Pyridoxine/pyridoxamine 5'-phosphate oxidase and a nanobody: a worked design series

The target is a bacterial pyridoxine/pyridoxamine 5'-phosphate oxidase.
Target sequence: MSDRTPADRLAAERTDYGTGSLADEAANDPLALFDAWMAEAFERRESHGDLAEPTAVVLSTIAVGTNGGAADGADGGGDRAIRPRSRTVLLKGRDERGFVLYTNLDSDKGREVDANPSASLLLPWYPLQRQVRIEGLVEPVDPAKADAYFASRPRGSQISAWASRQSRPVDSRAALEAQYTAAQERFEGADVPRPPFWGGLRLVPDRIEFWQGRQNRLHDRIVVTRVGVDEQHDAAWEQHRLQP
Starting nanobody, numbered sequentially along the chain shown: QVQLVESGGGLVQTGGSLRLSCAASGRTDSTYATGWFRQAPGKEREFVSSILKSSSYTFYANSVKGRFTISRDNAKNTVYLQMNSLKAEDTAVYYCAAYDALFGFPFQISAYEYWGQGTQVTVSS

Here is the predicted structure of the unmutated complex.
Amino acid sequence: MSDRTPADRLAAERTDYGTGSLADEAANDPLALFDAWMAEAFERRESHGDLAEPTAVVLSTIAVGTNGGAADGADGGGDRAIRPRSRTVLLKGRDERGFVLYTNLDSDKGREVDANPSASLLLPWYPLQRQVRIEGLVEPVDPAKADAYFASRPRGSQISAWASRQSRPVDSRAALEAQYTAAQERFEGADVPRPPFWGGLRLVPDRIEFWQGRQNRLHDRIVVTRVGVDEQHDAAWEQHRLQP
Amino acid sequence: QVQLVESGGGLVQTGGSLRLSCAASGRTDSTYATGWFRQAPGKEREFVSSILKSSSYTFYANSVKGRFTISRDNAKNTVYLQMNSLKAEDTAVYYCAAYDALFGFPFQISAYEYWGQGTQVTVSS
Repeated sequence: MSDRTPADRLAAERTDYGTGSLADEAANDPLALFDAWMAEAFERRESHGDLAEPTAVVLSTIAVGTNGGAADGADGGGDRAIRPRSRTVLLKGRDERGFVLYTNLDSDKGREVDANPSASLLLPWYPLQRQVRIEGLVEPVDPAKADAYFASRPRGSQISAWASRQSRPVDSRAALEAQYTAAQERFEGADVPRPPFWGGLRLVPDRIEFWQGRQNRLHDRIVVTRVGVDEQHDAAWEQHRLQP
Repeated sequence: QVQLVESGGGLVQTGGSLRLSCAASGRTDSTYATGWFRQAPGKEREFVSSILKSSSYTFYANSVKGRFTISRDNAKNTVYLQMNSLKAEDTAVYYCAAYDALFGFPFQISAYEYWGQGTQVTVSS
């Protein structure tokens, strides 16, 4: 009983659907399936400790540069370089529209999605032999929701959001610490408001792939693509199994 | 902005059943999920179950799967927790909570901003 792999445990929970751990219809509600898989990732951390950060996600963006210049601030030119950029961020949640993170909007990632909203997220849950890939367009999160999230953060993190010009050079660690101290003094004795350059980004998905590793390389790959809205005005998805 | 009132707690024998109710009022149109949490004496408050507003998708802690069922009556703005096959370890104060902020997930205590006052469930062995 206790020797089953993560894949075998999922398959056992779904045996009444036939042969696999992801049935052909497994992603009828893809956002709810995502939440279920996230819950299992947190359970894995609690029970085994080998999945340290279930919310860690690789955010990939498109950087559009100029001739010979850096993509992050070079003036436009006639021949523009297009480059993928990736970094790990923490997924903070989701709503019915998509997947949410909060960040400095003047950072490289913030400027990149402002210039080109196409992005992807990849969640690598290796201990469960799972991956989720999400593609879509980034839009801003409602300011009131961003305010609520910012207010929930530890005060030190709130001060850091004001003190740091994320992705920009600074002369030294001592200079950075002085910026922090100045921000701390600025807000002494008061609540720290959300900076106007700090906010939420939502990736509105048009494609989601659920990947479950299996023996003999016959992995389950279920993809959903947005095809419109249904009669309830919710997103409508077309679901397909992909070959491994 | 959201007010939550639990009811239905009480004393029950092992193997018995109770149904908890969570009536919501105020700006309930903005909530994403409703959840049940419990706190036994000397323990931290823990997740029990939640239900998404839009899809009615449900989540359960492993300790209650197969015994507890969460459901929603949208006309009454009320969420129910049907608790069957109760065990002594289910004894706790049960709290209803509402998730309105875009952070955390429906199975996480940190995602929930609005809380009821709690209702006591006592299971005699």
All structures and binding effects here are computed, the effects judged from a model's view of the interface, and nothing has been measured.

Q: Step 1 starts from the nanobody above, the first incumbent. What do the mutations Y57M in CDR2 and L102Y, G104H and F107V in CDR3 do together?

A: Together they are expected to reduce affinity by a large margin, so the incumbent stays. In it, the binder's Y57 lies against the target's A32 and A36, and L102 rests on K145 while its backbone hydrogen-bonds to Y102. G104 pairs backbone to backbone with K92, and F107 sits among M38, A39 and F42. With all four changed, the model no longer settles on a reliable placement. One possible reason is that histidine brings bulk to a spot where glycine had no side chain, but the four effects can't be separated.

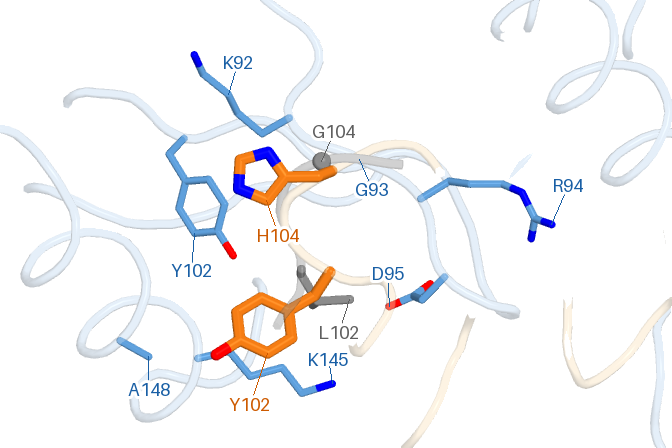
Close-up of L102Y and G104H, with old side chains gray, new ones orange and target residues blue, among them K92, Y102 and K145. Here and below, any dashes link polar atoms that lie close in one sampled model; the text follows the consensus of the predictions, so the two can differ.

Q: Step 2 makes a single mutation in CDR3, D100S. Does trading this acid for a small neutral side chain matter?

A: It is expected to enhance affinity, and D100S joins the incumbent. The binder's D100 only grazes the target's K145, and S100 makes no lasting contact at all. Elsewhere, the binder's Y32 gives up hydrogen bonds to D35 and R94 and now rests against E96. These contacts don't explain the gain.

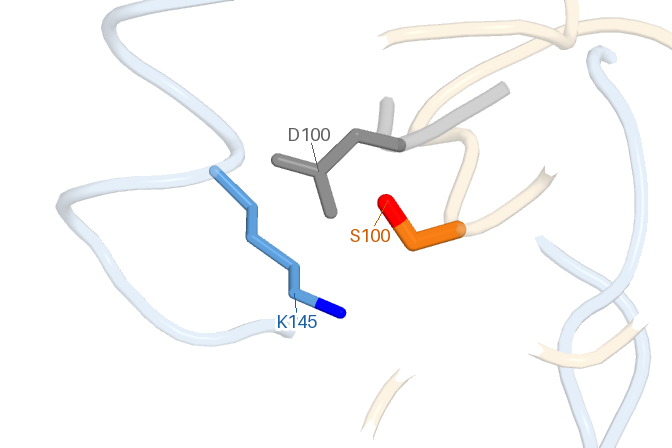
Close-up of D100S beside the target's K145.

Q: Step 3 puts two mutations into CDR3, Y99H and Q108D. How does the pair fare?

A: A large drop is predicted: the pair is expected to reduce affinity, and neither mutation is kept. In the incumbent, the side chain of the binder's Y99 hydrogen-bonds to the backbone of the target's R94, and Q108 lies against F42. The model can't place the double mutant dependably. Aspartate's charge may suit the greasy face of F42 poorly, though Y99H could equally be to blame.

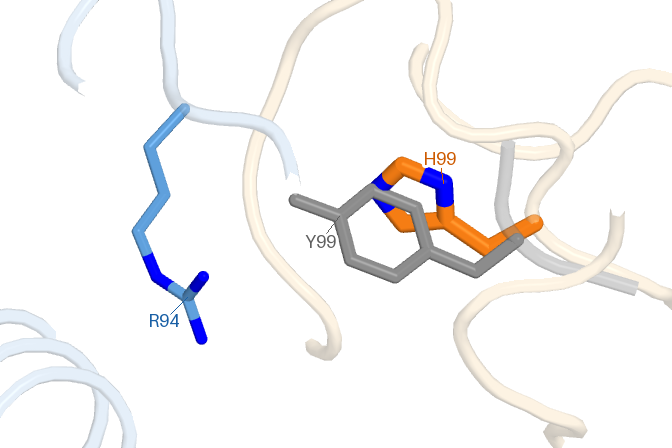
Close-up of Y99H beside the target's R94.

Q: Step 4 combines Y32E in CDR1, S54P and F59V in CDR2, and L102M in CDR3. What is the net effect?

A: The set is expected to reduce affinity greatly, and the incumbent is unchanged. The binder's E32 gains a salt bridge with the target's K145, yet sits near D95, which carries the same charge. F59 had covered D35, A36 and A39, while V59 only brushes D35 and R94. M102 loses the contacts L102 made with Y102 and K145, P54 merely grazes E96, and S55 drops its hydrogen bond to D29. Valine's smaller size may leave the surface around A36 less well covered, but the loss belongs to the whole set.

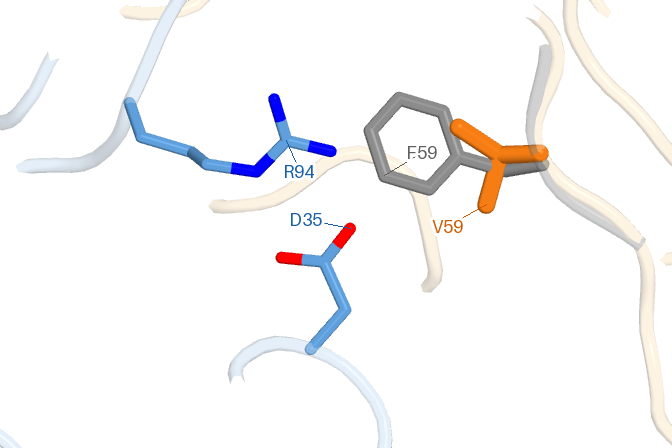
Close-up of F59V beside the target's D35 and R94, with the old binder laid onto the new pose.

Q: Step 5 tries Y32F in CDR1, Y57E in CDR2, and G104A and F107L in CDR3. Do these four work together?

A: No; they are expected to reduce affinity, again by a wide margin, and none is carried forward. The incumbent's Y32 rests on the target's D95 and E96, Y57 on A32 and A36, and F107 on M38, A39 and F42, while G104 keeps its backbone pairing with K92. The mutant has no dependable pose to compare. A charged glutamate is probably a poor match for two alanines, but no single mutation can be held responsible.

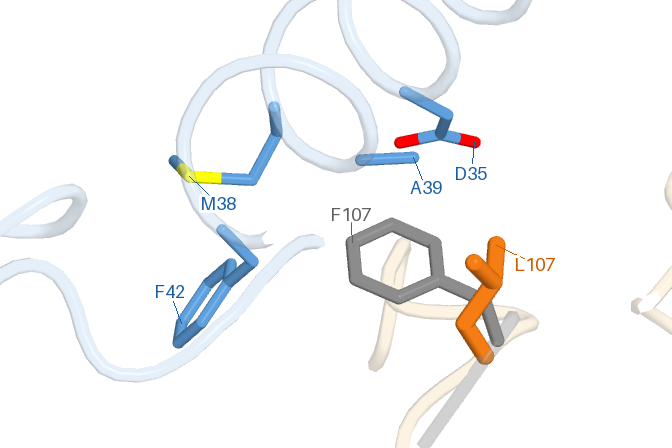
Close-up of F107L near the target's D35, M38, A39 and F42, with the variant laid onto the earlier design's pose.

Q: Step 6 changes one CDR3 residue, F107Y. What does one added hydroxyl do?

A: By itself, this mutation is expected to reduce affinity by a large amount, so F107 remains. The binder's F107 nestles against the target's M38, A39 and F42, and with Y107 the predicted placement becomes unreliable. Tyrosine keeps the ring, so the likely problem is a polar hydroxyl in mostly greasy surroundings.

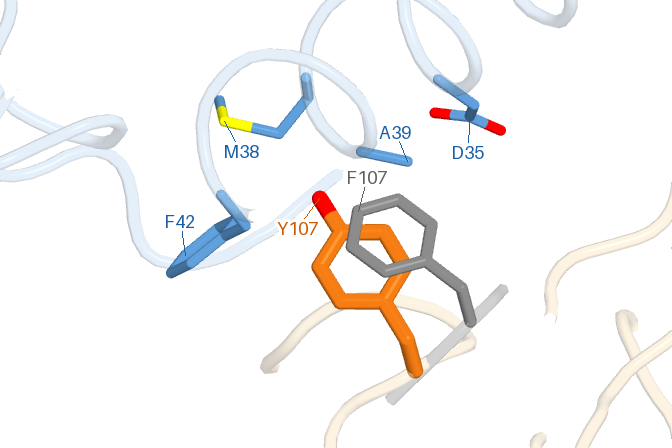
Close-up of F107Y near the target's D35, M38, A39 and F42.

Q: Step 7 brings together Y32E in CDR1, L52Y and T58V in CDR2, and Y99F in CDR3. How does this set compare with the incumbent?

A: It is expected to enhance affinity, and all four mutations are carried forward. The binder's E32 forms a salt bridge with the target's K145 and a hydrogen bond to the backbone of E96, despite the like charges of D95 and E96 nearby. Y52 trades L52's contact with A32 for a hydrogen bond to R94 and packing on R94 and E96. V58 makes only light contact with D29 and A32, and F99 loses Y99's hydrogen bond to R94. S54 gains a hydrogen bond to E96 and S56 gains them to D234, while S55 loses its bond to D29 and Y57 its contact with A36. Y52's broad, partly polar ring plausibly helps beside R94, but the set doesn't isolate it.

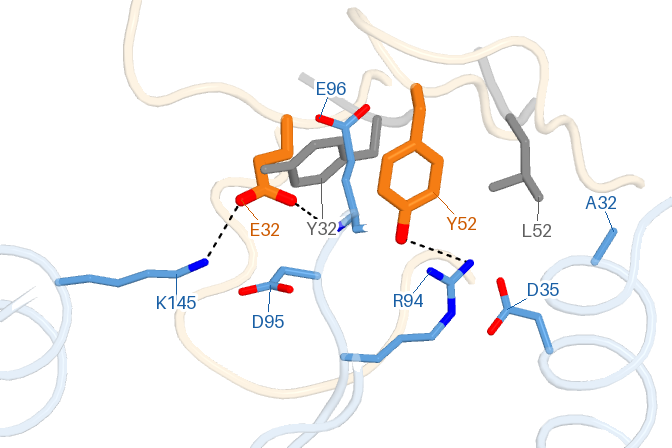
Close-up of Y32E and L52Y among target residues including R94, D95, E96 and K145.

Q: Step 8 makes one mutation in CDR2, S56G. What happens when this small polar side chain is removed?

A: Affinity is expected to fall, a plain reduction, and S56 is retained. The incumbent's S56 hydrogen-bonds to the target's D234 through both backbone and side chain, and G56 has no lasting contact. The binder's E32 also loses its salt bridge with K145, S54 its hydrogen bond to E96, and Y52 its packing on E96, though Y52 gains contact with D35. Glycine has no hydroxyl to offer and is more flexible, which may loosen this loop.

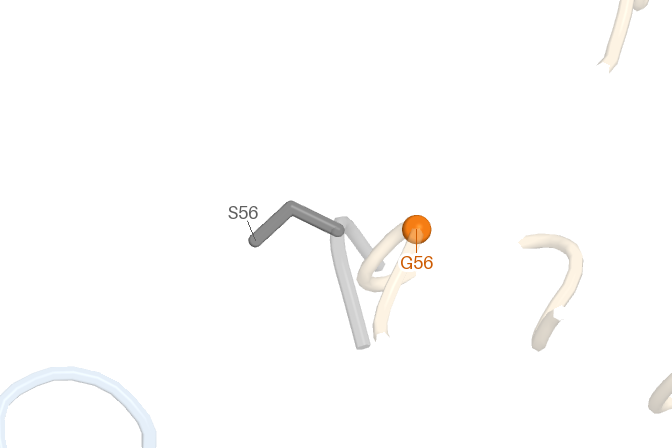
Close-up of S56G, with the old binder laid onto the new pose and no target residue close enough to be drawn.

Q: Step 9 pairs Y52R in CDR2 with G104T in CDR3. Is the pair tolerated?

A: The pair is expected to reduce affinity severely, and the incumbent holds. There, the binder's Y52 bonds to the target's R94 and packs on R94 and E96, while G104 pairs through its backbone with K92 and R94. No trustworthy placement emerges for the double mutant. Arginine would set a positive charge near R94's own, a plausible cost, though G104T may matter as much.

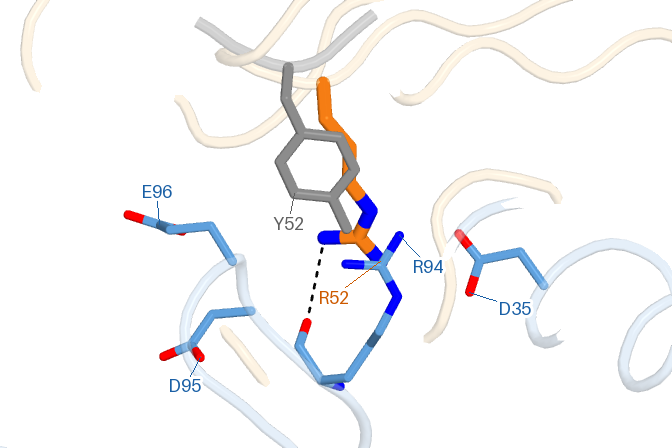
Close-up of Y52R near the target's D35, R94, D95 and E96.

Q: Step 10 changes two CDR2 residues, Y57G and F59L. What follows from trimming both aromatic side chains?

A: The two together are expected to enhance affinity, and both enter the incumbent. The binder's Y57 had packed on the target's D29 and L31, whereas G57 makes a backbone hydrogen bond to D29. L59 covers D35 and A36 just as F59 did. S56 loses its hydrogen bonds to D234, and F107 its contact with D35. Leucine is evidently greasy and large enough to keep that contact, but the contacts alone don't account for the improvement.

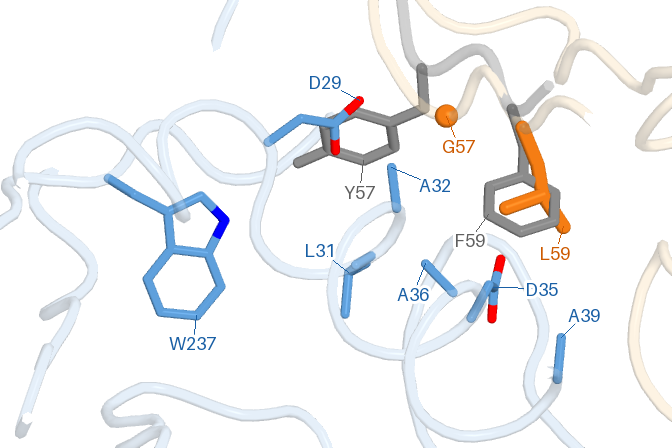
Close-up of F59L and Y57G among target residues including D29, L31, D35 and A36.

Q: Step 11 joins S55G in CDR2 to L102I in CDR3. What do these modest changes bring?

A: Another gain: the pair is expected to enhance affinity, and both mutations are kept. The binder's S55 had merely grazed the target's D234, and G55 touches nothing steadily. I102 keeps the backbone hydrogen bond to Y102 and the packing on A148 and Y149, but leaves K145. A101 also loses a backbone hydrogen bond to K145. Similar greasy character may explain why I102 holds its place, but not why the pair ranks higher.

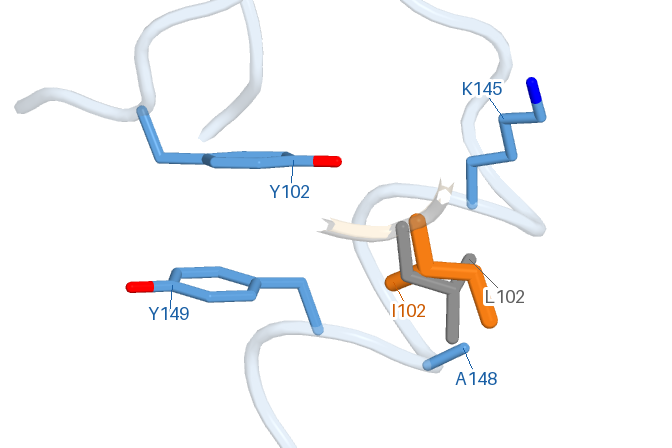
Close-up of L102I beside the target's Y102, K145, A148 and Y149.

Q: Step 12 alters two neighbors in CDR3, P106Y and F107L. Can this end of the loop take both?

A: Apparently not: they are expected to reduce affinity by a large margin, and the incumbent remains. Its P106 lies against the target's D35, and its F107 against M38, A39 and F42. The mutant yields no pose firm enough to read. Leucine lacks the flat ring that phenylalanine offers F42, which may contribute, but P106Y is not ruled out.

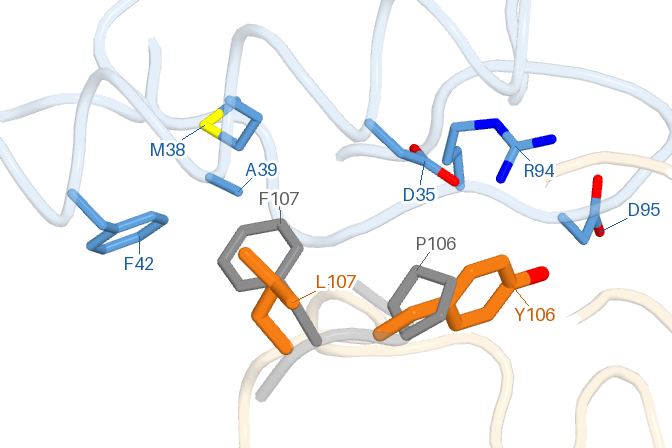
Close-up of F107L and P106Y among target residues including D35, M38, A39 and F42.

Q: Step 13 combines Y52Q in CDR2 with F99P in CDR3. How do they compare with the incumbent?

A: They are expected to reduce affinity, plainly though not drastically, and are not adopted. The binder's Q52 gains hydrogen bonds to the target's R94 and E96 but no longer packs on R94. F99 had only brushed R94, and P99 has no lasting contact. Nearby, A101 loses its packing on D95 and I102 its backbone hydrogen bond to Y102. Proline's rigid backbone may have shifted these neighbors.

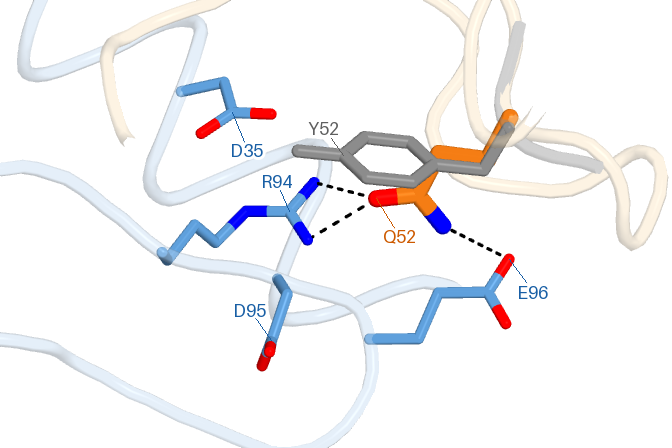
Close-up of Y52Q near the target's D35, R94, D95 and E96.

Q: Step 14 makes S56T and G57N in CDR2 and G104L and F107V in CDR3. What is the combined result?

A: Affinity is expected to be reduced heavily, and the incumbent is untouched. Its S56 lightly touches the target's D29, E96 and D234, G57 bonds to D29 through its backbone, G104 pairs with K92 and R94, and F107 packs on M38, A39 and F42. The model offers no dependable placement for the mutant. Leucine's bulk at 104 is one plausible cause among four.

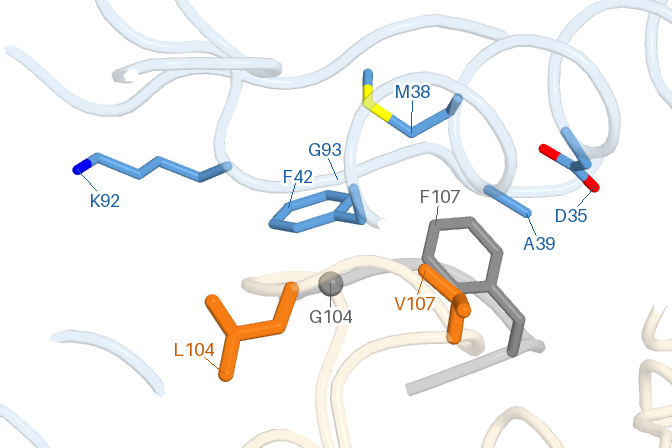
Close-up of F107V and G104L among target residues including M38, F42, K92 and G93.

The overall best is therefore the incumbent set in step 11, which carries Y32E, L52Y, S55G, Y57G, T58V, F59L, Y99F, D100S and L102I. It is expected to enhance affinity by a large margin over the starting nanobody.
Final nanobody: QVQLVESGGGLVQTGGSLRLSCAASGRTDSTEATGWFRQAPGKEREFVSSIYKSGSGVLYANSVKGRFTISRDNAKNTVYLQMNSLKAEDTAVYYCAAFSAIFGFPFQISAYEYWGQGTQVTVSS

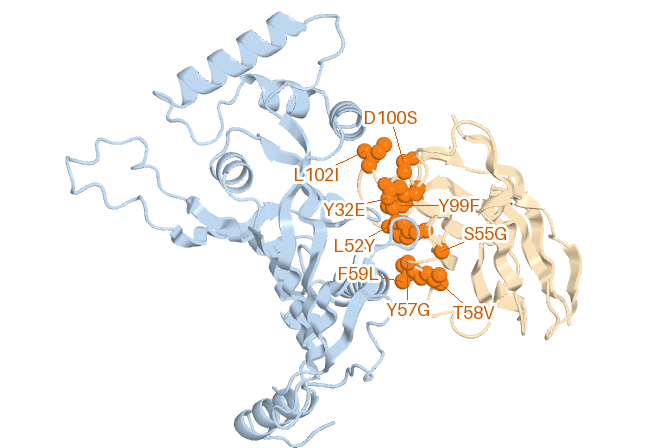
The whole final complex, target pale blue and binder pale orange, with side chains that differ from the start shown as orange spheres.

What does this target want from a binder? The predictions favor a CDR3 that keeps phenylalanine at 107 against the target's M38, A39 and F42. Tyrosine fails there on its own, and leucine and valine appear only in failing sets. Glycine at 104 is the safest choice beside K92 and R94, since every set replacing it fares far worse, though none tests it alone. Position 102 favors a greasy leucine or isoleucine near A148 and Y149. F103, against Y149, and F105, reaching F34, M38 and L91, also belong to the modelled interface, but were never varied.

Around the charged strand, tyrosine at 52 suits R94 and E96 better than the arginine or glutamine sets, and glutamate at 32 can reach K145, though it succeeds in one set and fails in another. In CDR2, leucine at 59 serves well against D35 and A36, glycine at 57 is accepted, and serine at 56 is worth keeping, even though its bonds to D234 later prove dispensable. Serine is favored over aspartate at 100. The things to avoid are a hydroxyl at 107, side chains added at 104, and, more tentatively, a positive charge at 52.